Minibinder design against the copper resistance protein NlpE

The target was the copper resistance protein NlpE from Bacteroidota.

Target sequence: MKTCFILGCALFGMAACKNNTSKNGASAAKDISGCYHFIHDKDTVFLHLTAAGKTVTGTLSYNYFEKDKSTGSIKGKLYGDTIIADYRFTSEGMESVRQVALLKKGDTLVEGYGDVTEQNGKMVFTNPDSLVYNNDNVLQRTDCP

Starting binder sequence: GPGDFADFLRKIYRLIDYYFDAFYIRLKRRARKNRRGRRLFILFLIFMRLFKKMFKKFLAAAQ

Structure prediction before any mutation:
């Protein structure tokens, strides 16, 4: 029979990072409020985010070349470095609600995408834990207008 | 009934629009790398615009 050694090393590195960054982590978490944008050629995304404790609210606009402008509000929660929020928006005269996911990476936010389904008129992630946060949609911190 | 068909079409539209947004920036960045990619991206945008026009006609007819 094969002897499998128990790799009981859920290594200390994960725990150490979580514990030892409390000062920097707390400051970064409190600083997530503000304005963020993505600008590339004729494509823009603008986010105004306000966090109070674990509650986040704000406005979000997408203006992609050759697509109808999407504009609306977000309301949701902060889970560690991840925001999951409802995005209520209007595009081409049609009102819709979908979830959005934003991951904090330093001073940036990266939007997450994954499979969605409709639930009670809202488009929701089928598995929020399997979202892909691509560097293609990096929102950079900027001054609020 | 007709309302259910219109609701189905709205669901399809929202789903397509979501996945279009999900891949738009990636497709555009690929289009920057060479002329062929740029041509395919432009054709994709034209096709999506035509699809949206057709979809709007179907939605209006279903109401």
């Amino acid at each position: 029979m094969k002897t499998c050694f128990i790799l009981g090393c859920a290594l200390f590195g994960m725990a150490a990072c979580k514990n030892n960054t409390s000062k920097n982590g707390a400051s970064a978490a409190k600083d997530i409020s503000g304005c963020y944008h993505f600008i590339h050629d004729k494509d823009t995304v603008f986010l105004h985010l306000t966090a109070a404790g674990k509650t986040v609210t704000g406005t979000l606009s997408y203006n992609y070349f050759e697509k109808d402008k999407s504009t609306g509000s977000i309301k949701g929660k902060l889970y560690g470095d991840t925001i999951i929020a409802d995005y209520r928006f209007t595009s081409e005269g049609m009102e819709s609600v979908r979830q959005v996911a934003l991951l904090k990476k330093g001073d940036t936010l990266v939007e997450g995408y994954g499979d969605v389904t409709e639930q009670n008129g809202k488009m929701v992630f089928t598995n929020p834990d399997s979202l892909v946060y691509n560097n293609d949609n990096v929102l950079q911190r900027t001054d609020c207008p | 009934g007709p309302g259910d068909f219109a609701d189905f079409l709205r669901k399809i539209y929202r789903l397509i629009d979501y996945y279009f947004d999900a891949f738009y920036i990636r497709l555009k960045r690929r289009a920057r790398k060479n002329r062929r990619g740029r041509r395919l991206f432009i054709l994709f945008l034209i096709f999506m615009r035509l699809f949206k026009k057709m979809f709007k006609k179907f939605l209006a007819a279903a109401q």

All structures and binding outcomes described here were computed, and none was measured.

1. R14Q replaced Arg14 in the binder's first helix, which hydrogen-bonded to target Ser96 and the Glu95 backbone. No effect on affinity was predicted, so the starting design remained the parent sequence, the best so far and the basis for the next round. Gln14 kept the Ser96 bond and lay against target Ser96 and Met123, perhaps offsetting the lost backbone bond.

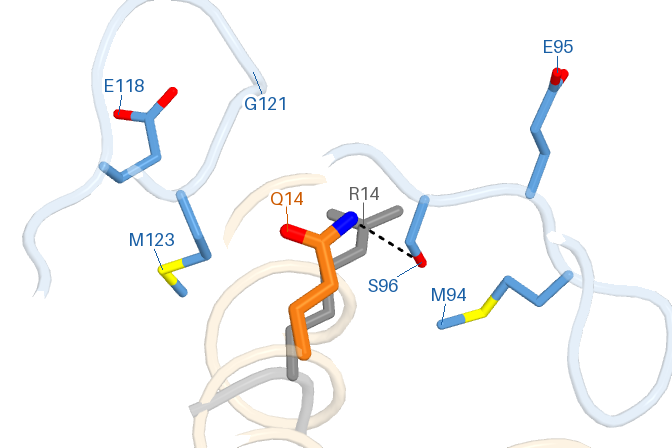
R14Q near target Glu95, Ser96 and Met123, with the old side chain gray, the new one orange and target residues blue. Each close-up shows one of several predicted models, with close polar atoms joined by dashes; the text goes by what most predictions agree on, which may be fewer bonds.

2. F20E+K56V replaced binder Phe20, which rested on target Lys67, and second-helix Lys56, which formed a salt bridge with target Glu92. This binder was expected to bind about as tightly as the parent sequence, which was kept. Glu20 paired with Lys67 while Val56 hardly reached Glu92, so one salt bridge may have made up for the other.

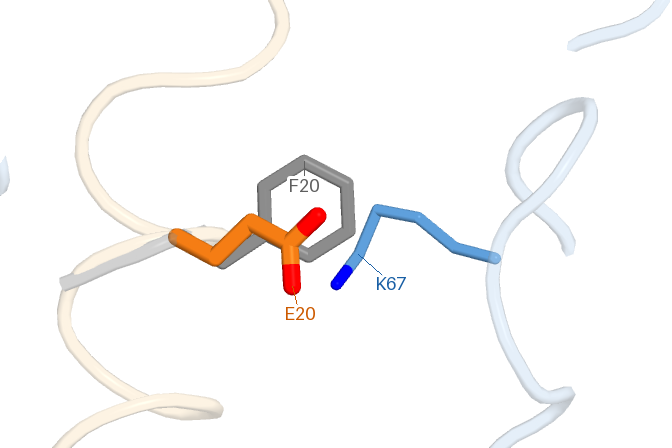
F20E beside target Lys67, with the old binder overlaid on the new pose.

3. F20W enlarged the binder ring that lay against target Lys67. Predicted binding was maintained, and the replacement was not adopted. Trp20 met the same lysine and found no new partner, suggesting that extra aromatic surface had little use here.

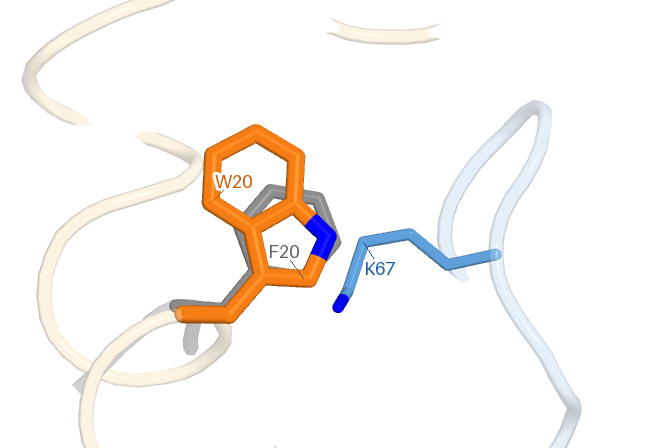
F20W beside target Lys67, with the old binder overlaid on the new pose.

4. K28R replaced first-helix Lys28, which formed salt bridges with target Asp41 and Asp43. Predicted affinity increased, and this variant became the parent sequence. Arg28 kept the Asp43 bridge, leaned on target Phe38 and hydrogen-bonded to target Asn137 and the Asp136 backbone. Its flat guanidinium group, with several hydrogen-bond donors, probably suited this acidic and aromatic patch better than lysine's amine.

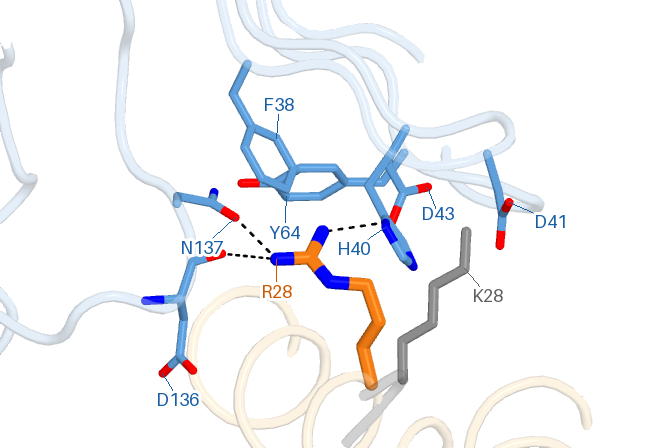
K28R among target Phe38, Asp41, Asp43, Asp136 and Asn137.

5. R14H exchanged the binder arginine that touched and hydrogen-bonded to target Ser96. The computed verdict was neutral for binding, and the parent sequence stood. His14 lay against target Met94, Ser96 and Met123, and this broader packing may have balanced the missing hydrogen bond.

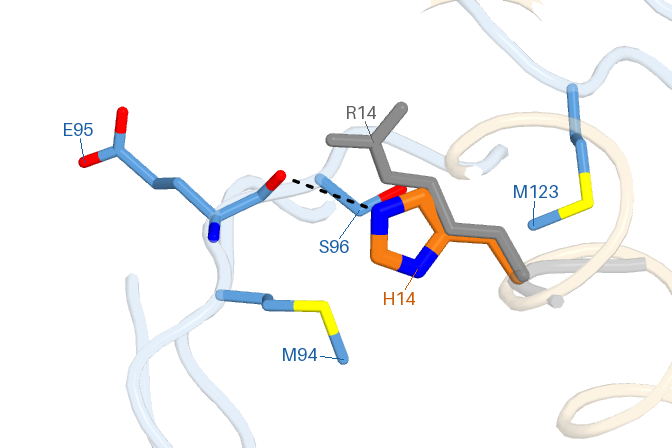
R14H near target Met94, Ser96 and Met123.

6. L45F+L59F changed the binder's second helix, where Leu45 rested on target Phe65 and Leu59 grazed target Met94. The predicted effect on affinity was detrimental, and both were dropped. Phe45 touched target Phe65 and Glu66, while Phe59 made no lasting contact. Binder Arg28 lost target Phe38 and Asn137, a possible cause that could not be assigned to either replacement.

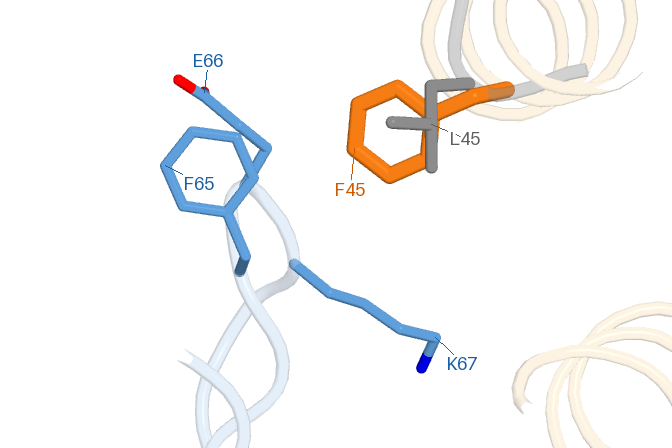
L45F beside target Phe65, Glu66 and Lys67.

7. R14I+L45M replaced the binder residues contacting target Ser96 and Phe65, respectively. This binder was expected to bind less tightly and was set aside. Ile14 touched target Ser96 and Met123 without a hydrogen bond, and Met45 met target Glu66 and Lys67 instead of Phe65. Either change might have mattered, as might binder Arg28 again losing Phe38 and Asn137.

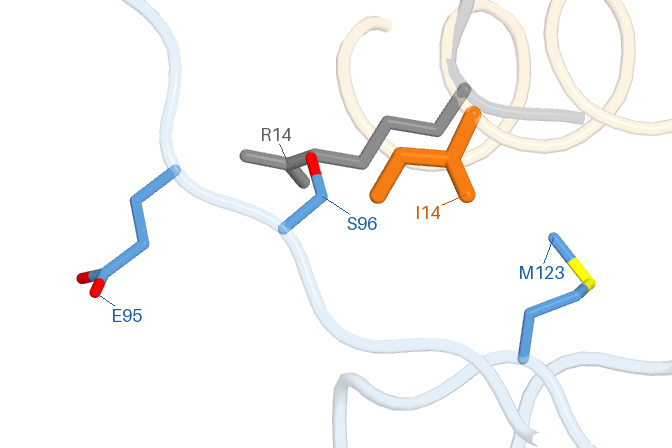
R14I near target Glu95, Ser96 and Met123.

8. Y18M+D21Q altered the middle of the first helix. Tyr18 lay among target Arg98, Tyr113, Val116 and Met123 and hydrogen-bonded to the Gly114 backbone, while Asp21 paired with target Lys67. Predicted binding was greatly reduced, and the pair was discarded. Met18 lost Tyr113 and Gly114, and Gln21 touched target Tyr64 and Lys67 without a salt bridge. Both the missing ring and the missing charge were possible causes.

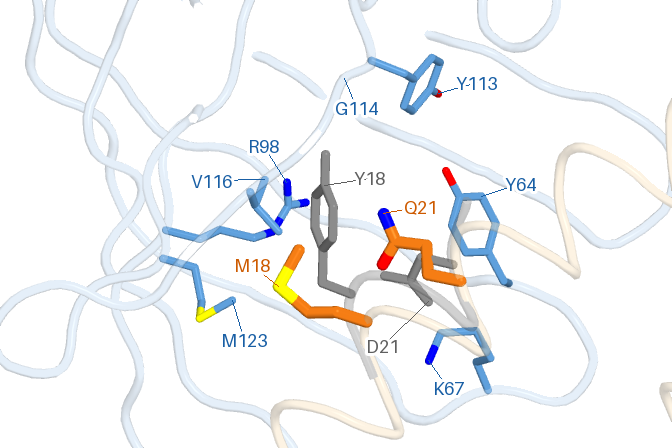
Y18M+D21Q among target Tyr64, Lys67, Arg98, Tyr113, Val116 and Met123.

9. Y18I changed only that binder tyrosine, in the pocket lined by target Arg98, Tyr113, Val116 and Met123. Predicted affinity stayed about level, and Tyr18 was retained. Ile18 had the same partners as Met18, so hydrophobic packing seemed sufficient here, which pointed toward D21Q as the likelier liability in round 8.

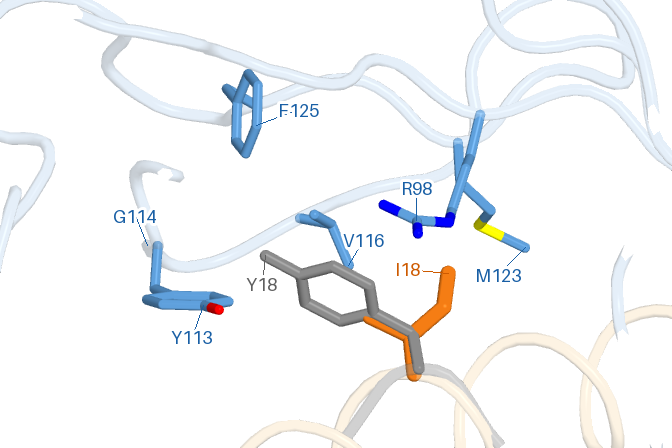
Y18I among target Arg98, Tyr113, Gly114, Val116 and Met123.

10. M48I replaced second-helix Met48, which lay against target Lys67. The computed verdict was destabilizing for binding, so Met48 stayed. Ile48 made no consistent target contact, probably because the shorter, branched side chain could not span the gap.

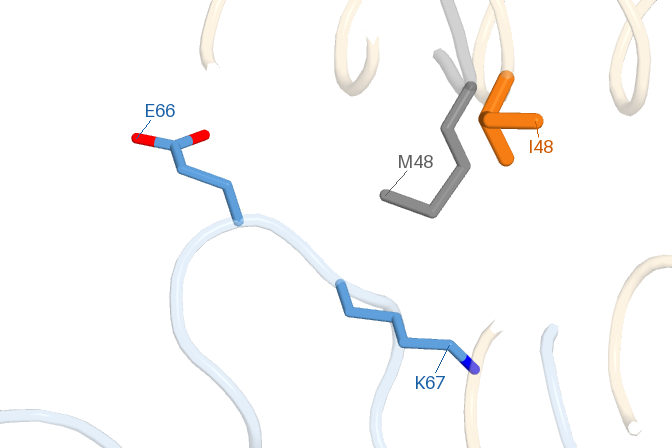
M48I near target Glu66 and Lys67.

11. Y13N+D21R replaced binder Tyr13, which hydrogen-bonded to target Glu92 and covered Met94, and Asp21, the partner of target Lys67. The predicted effect on affinity was detrimental, and neither was kept. Asn13 scarcely reached Glu92, while Arg21 touched target Tyr64 and brought positive charge near target Arg98. Lost packing, the broken salt bridge and repulsion could all have contributed.

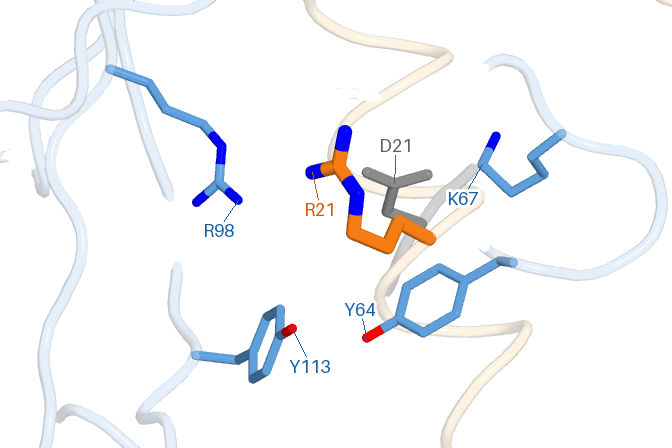
D21R among target Tyr64, Lys67, Arg98 and Tyr113.

12. Y24M removed a first-helix tyrosine that touched target Asp43, Tyr64 and Lys67 and hydrogen-bonded to Asp43 and the Phe65 backbone. The variant was expected to bind less tightly and was rejected. Met24 found no stable partner, suggesting that this site needed the ring, its hydroxyl or both.

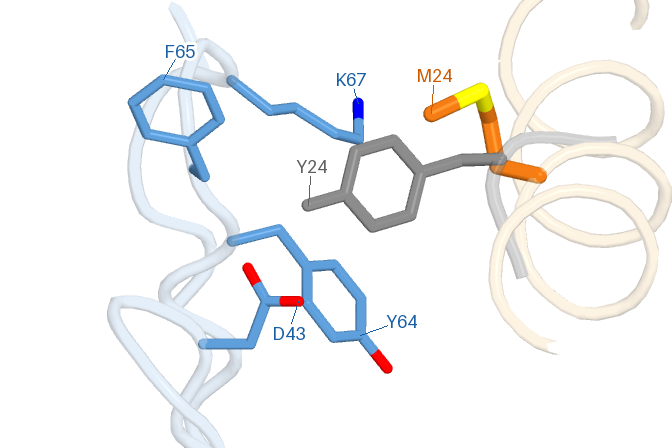
Y24M near target Asp43, Tyr64, Phe65 and Lys67.

13. L15K replaced first-helix Leu15, which rested on target Met123. With it applied, modelled binding was reduced, so the leucine stayed. Lys15 only brushed target Val116 and Met123, a nonpolar surface that probably offered little to a charged side chain.

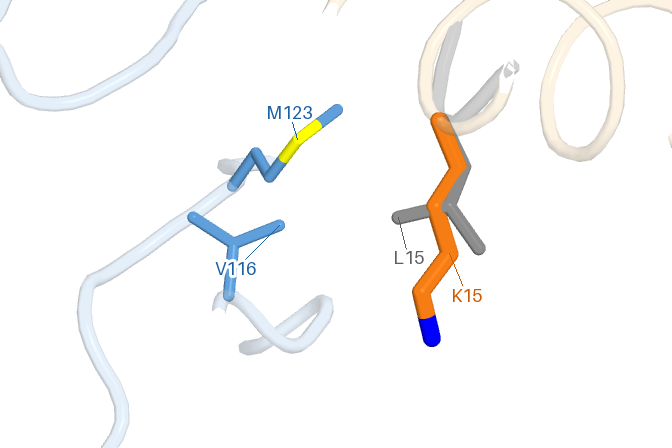
L15K beside target Val116 and Met123.

14. Y24L+K52R replaced binder Tyr24, hydrogen-bonded to target Asp43 and Phe65, and second-helix Lys52, which paired with target Glu92 close to Lys67. Predicted affinity decreased, and the parent sequence stood. Leu24 lost steady contact, as Met24 had, and Arg52 lay against the like-charged Lys67 without the Glu92 bridge. Round 12 suggested that losing the tyrosine could suffice to explain the drop.

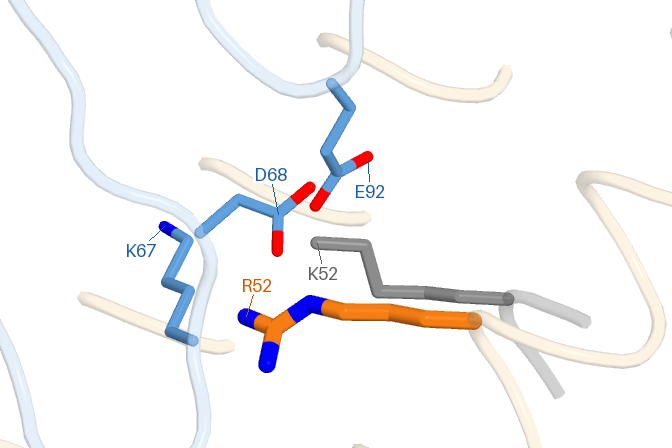
K52R near target Lys67, Asp68 and Glu92.

15. L45H exchanged the binder leucine resting on target Phe65. The computed verdict was destabilizing for binding, and it was dropped. His45 touched target Glu66 and hydrogen-bonded to its backbone, but binder Tyr24, Ile25 and Arg28 each lost a packing contact. Since the Phe45 variant had kept Phe65 and still fared worse, leucine's fit may have mattered beyond that single contact.

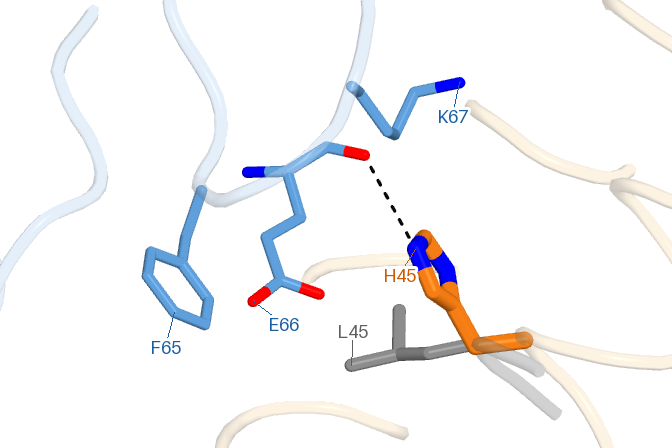
L45H beside target Phe65, Glu66 and Lys67.

16. L59N replaced a leucine near the binder's C-terminus that only grazed target Met94. The predicted effect on affinity was detrimental, so Leu59 remained. Asn59 grazed Met94 too, leaving the result unexplained by local contacts. Asparagine's poor helix propensity may have unsettled the binder.

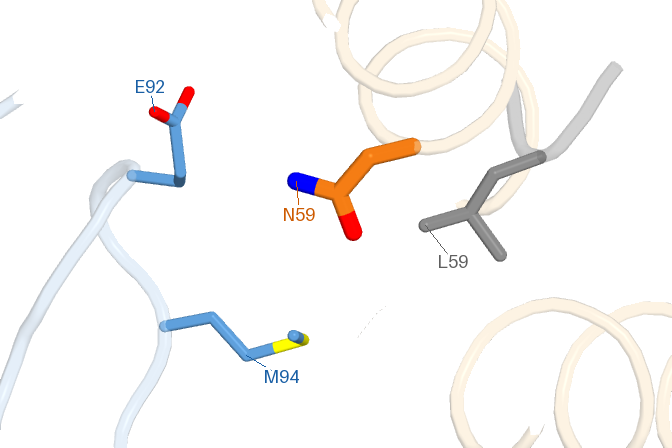
L59N near target Glu92 and Met94.

17. R14Q+M48R replaced binder Arg14, hydrogen-bonded to target Ser96, and Met48, which touched target Lys67. This binder was expected to bind far more tightly and became the parent sequence. Gln14 kept the Ser96 bond, Arg48 hydrogen-bonded to the target's Phe65 backbone, and binder Lys11 and Arg32 gained salt bridges to target Glu118 and Asp136, respectively. R14Q had been neutral in round 1, so Arg48's long reach and polar tip were the likelier cause, although M48R was never tried alone.

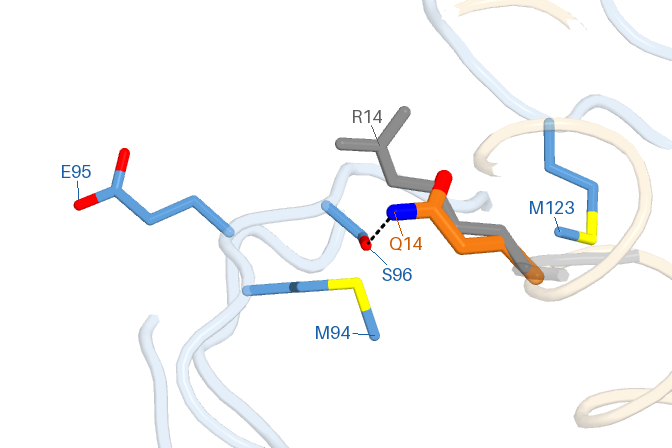
R14Q near target Met94, Glu95, Ser96 and Met123.

18. I25P replaced first-helix Ile25, which sat against target Tyr113, Asn135 and Asn137. Predicted affinity decreased sharply, and Ile25 was kept. Pro25 held only Asn137, and the binder shifted on the target. Proline lacks a backbone amide hydrogen and probably distorted the main binding helix.

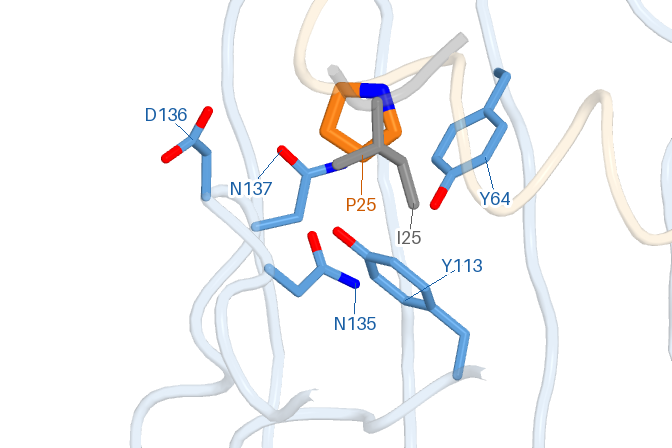
I25P among target Tyr113, Asn135, Asp136 and Asn137.

19. D21H+L50R replaced binder Asp21, which touched target Tyr64 and paired with Lys67, and second-helix Leu50, which had no regular target partner. The computed verdict was strongly destabilizing for binding, and both were discarded. His21 met target Tyr62, Tyr64 and Tyr113, hydrogen-bonding to the last, but lost the salt bridge. That loss was a plausible cause, though Arg50, also away from the target, might have disturbed the binder's fold.

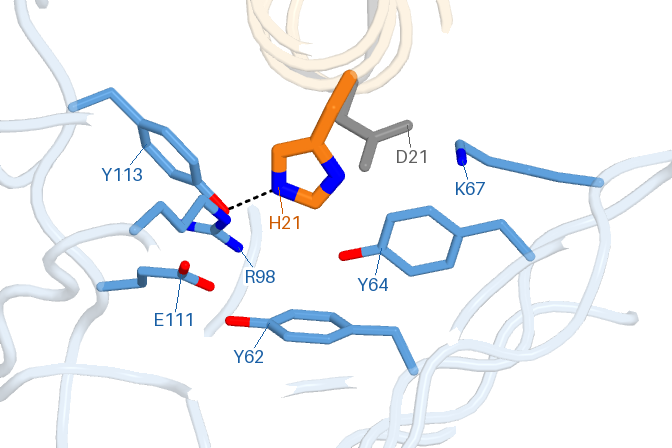
D21H among target Tyr62, Tyr64, Lys67 and Tyr113.

The best design carried R14Q+K28R+M48R. It had a confidently modelled interface and was predicted to bind far better than the starting design.

Final binder sequence: GPGDFADFLRKIYQLIDYYFDAFYIRLRRRARKNRRGRRLFILFLIFRRLFKKMFKKFLAAAQ

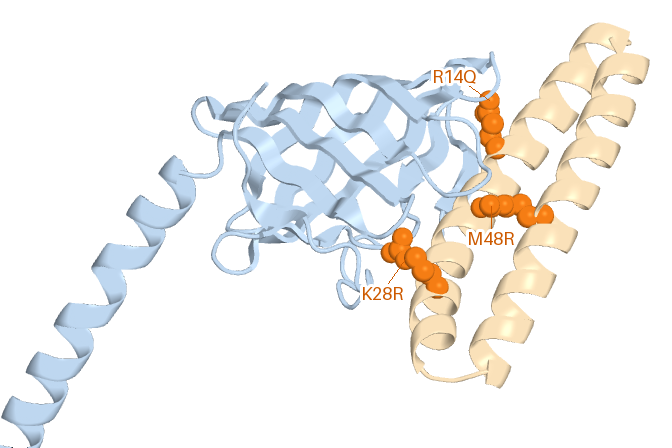
The final complex, with the target pale blue, the binder pale orange and the side chains changed by R14Q+K28R+M48R as orange spheres.

The predictions favored an unbroken first helix carrying most of the interface. Its preferred side chains were tyrosine at 24 for target Asp43 and the Phe65 backbone, arginine at 28 for target Phe38, Asp43 and Asn137, and nonpolar residues at 15, 18 and 25 for the target surface around Tyr113, Val116 and Met123. Aspartate at 21, facing target Lys67, also appeared important, although it was only ever replaced alongside another residue. Binder position 14 accepted glutamine or histidine, 18 accepted isoleucine, and 20 was tolerant.

On the second helix, the predictions favored leucine at 45 and 59 and a long side chain at 48, where arginine, introduced with Gln14, reached the target backbone. They disfavored proline at 25, lysine at 15, aliphatic residues at 24, isoleucine at 48 and every variant lacking the negative charge at 21.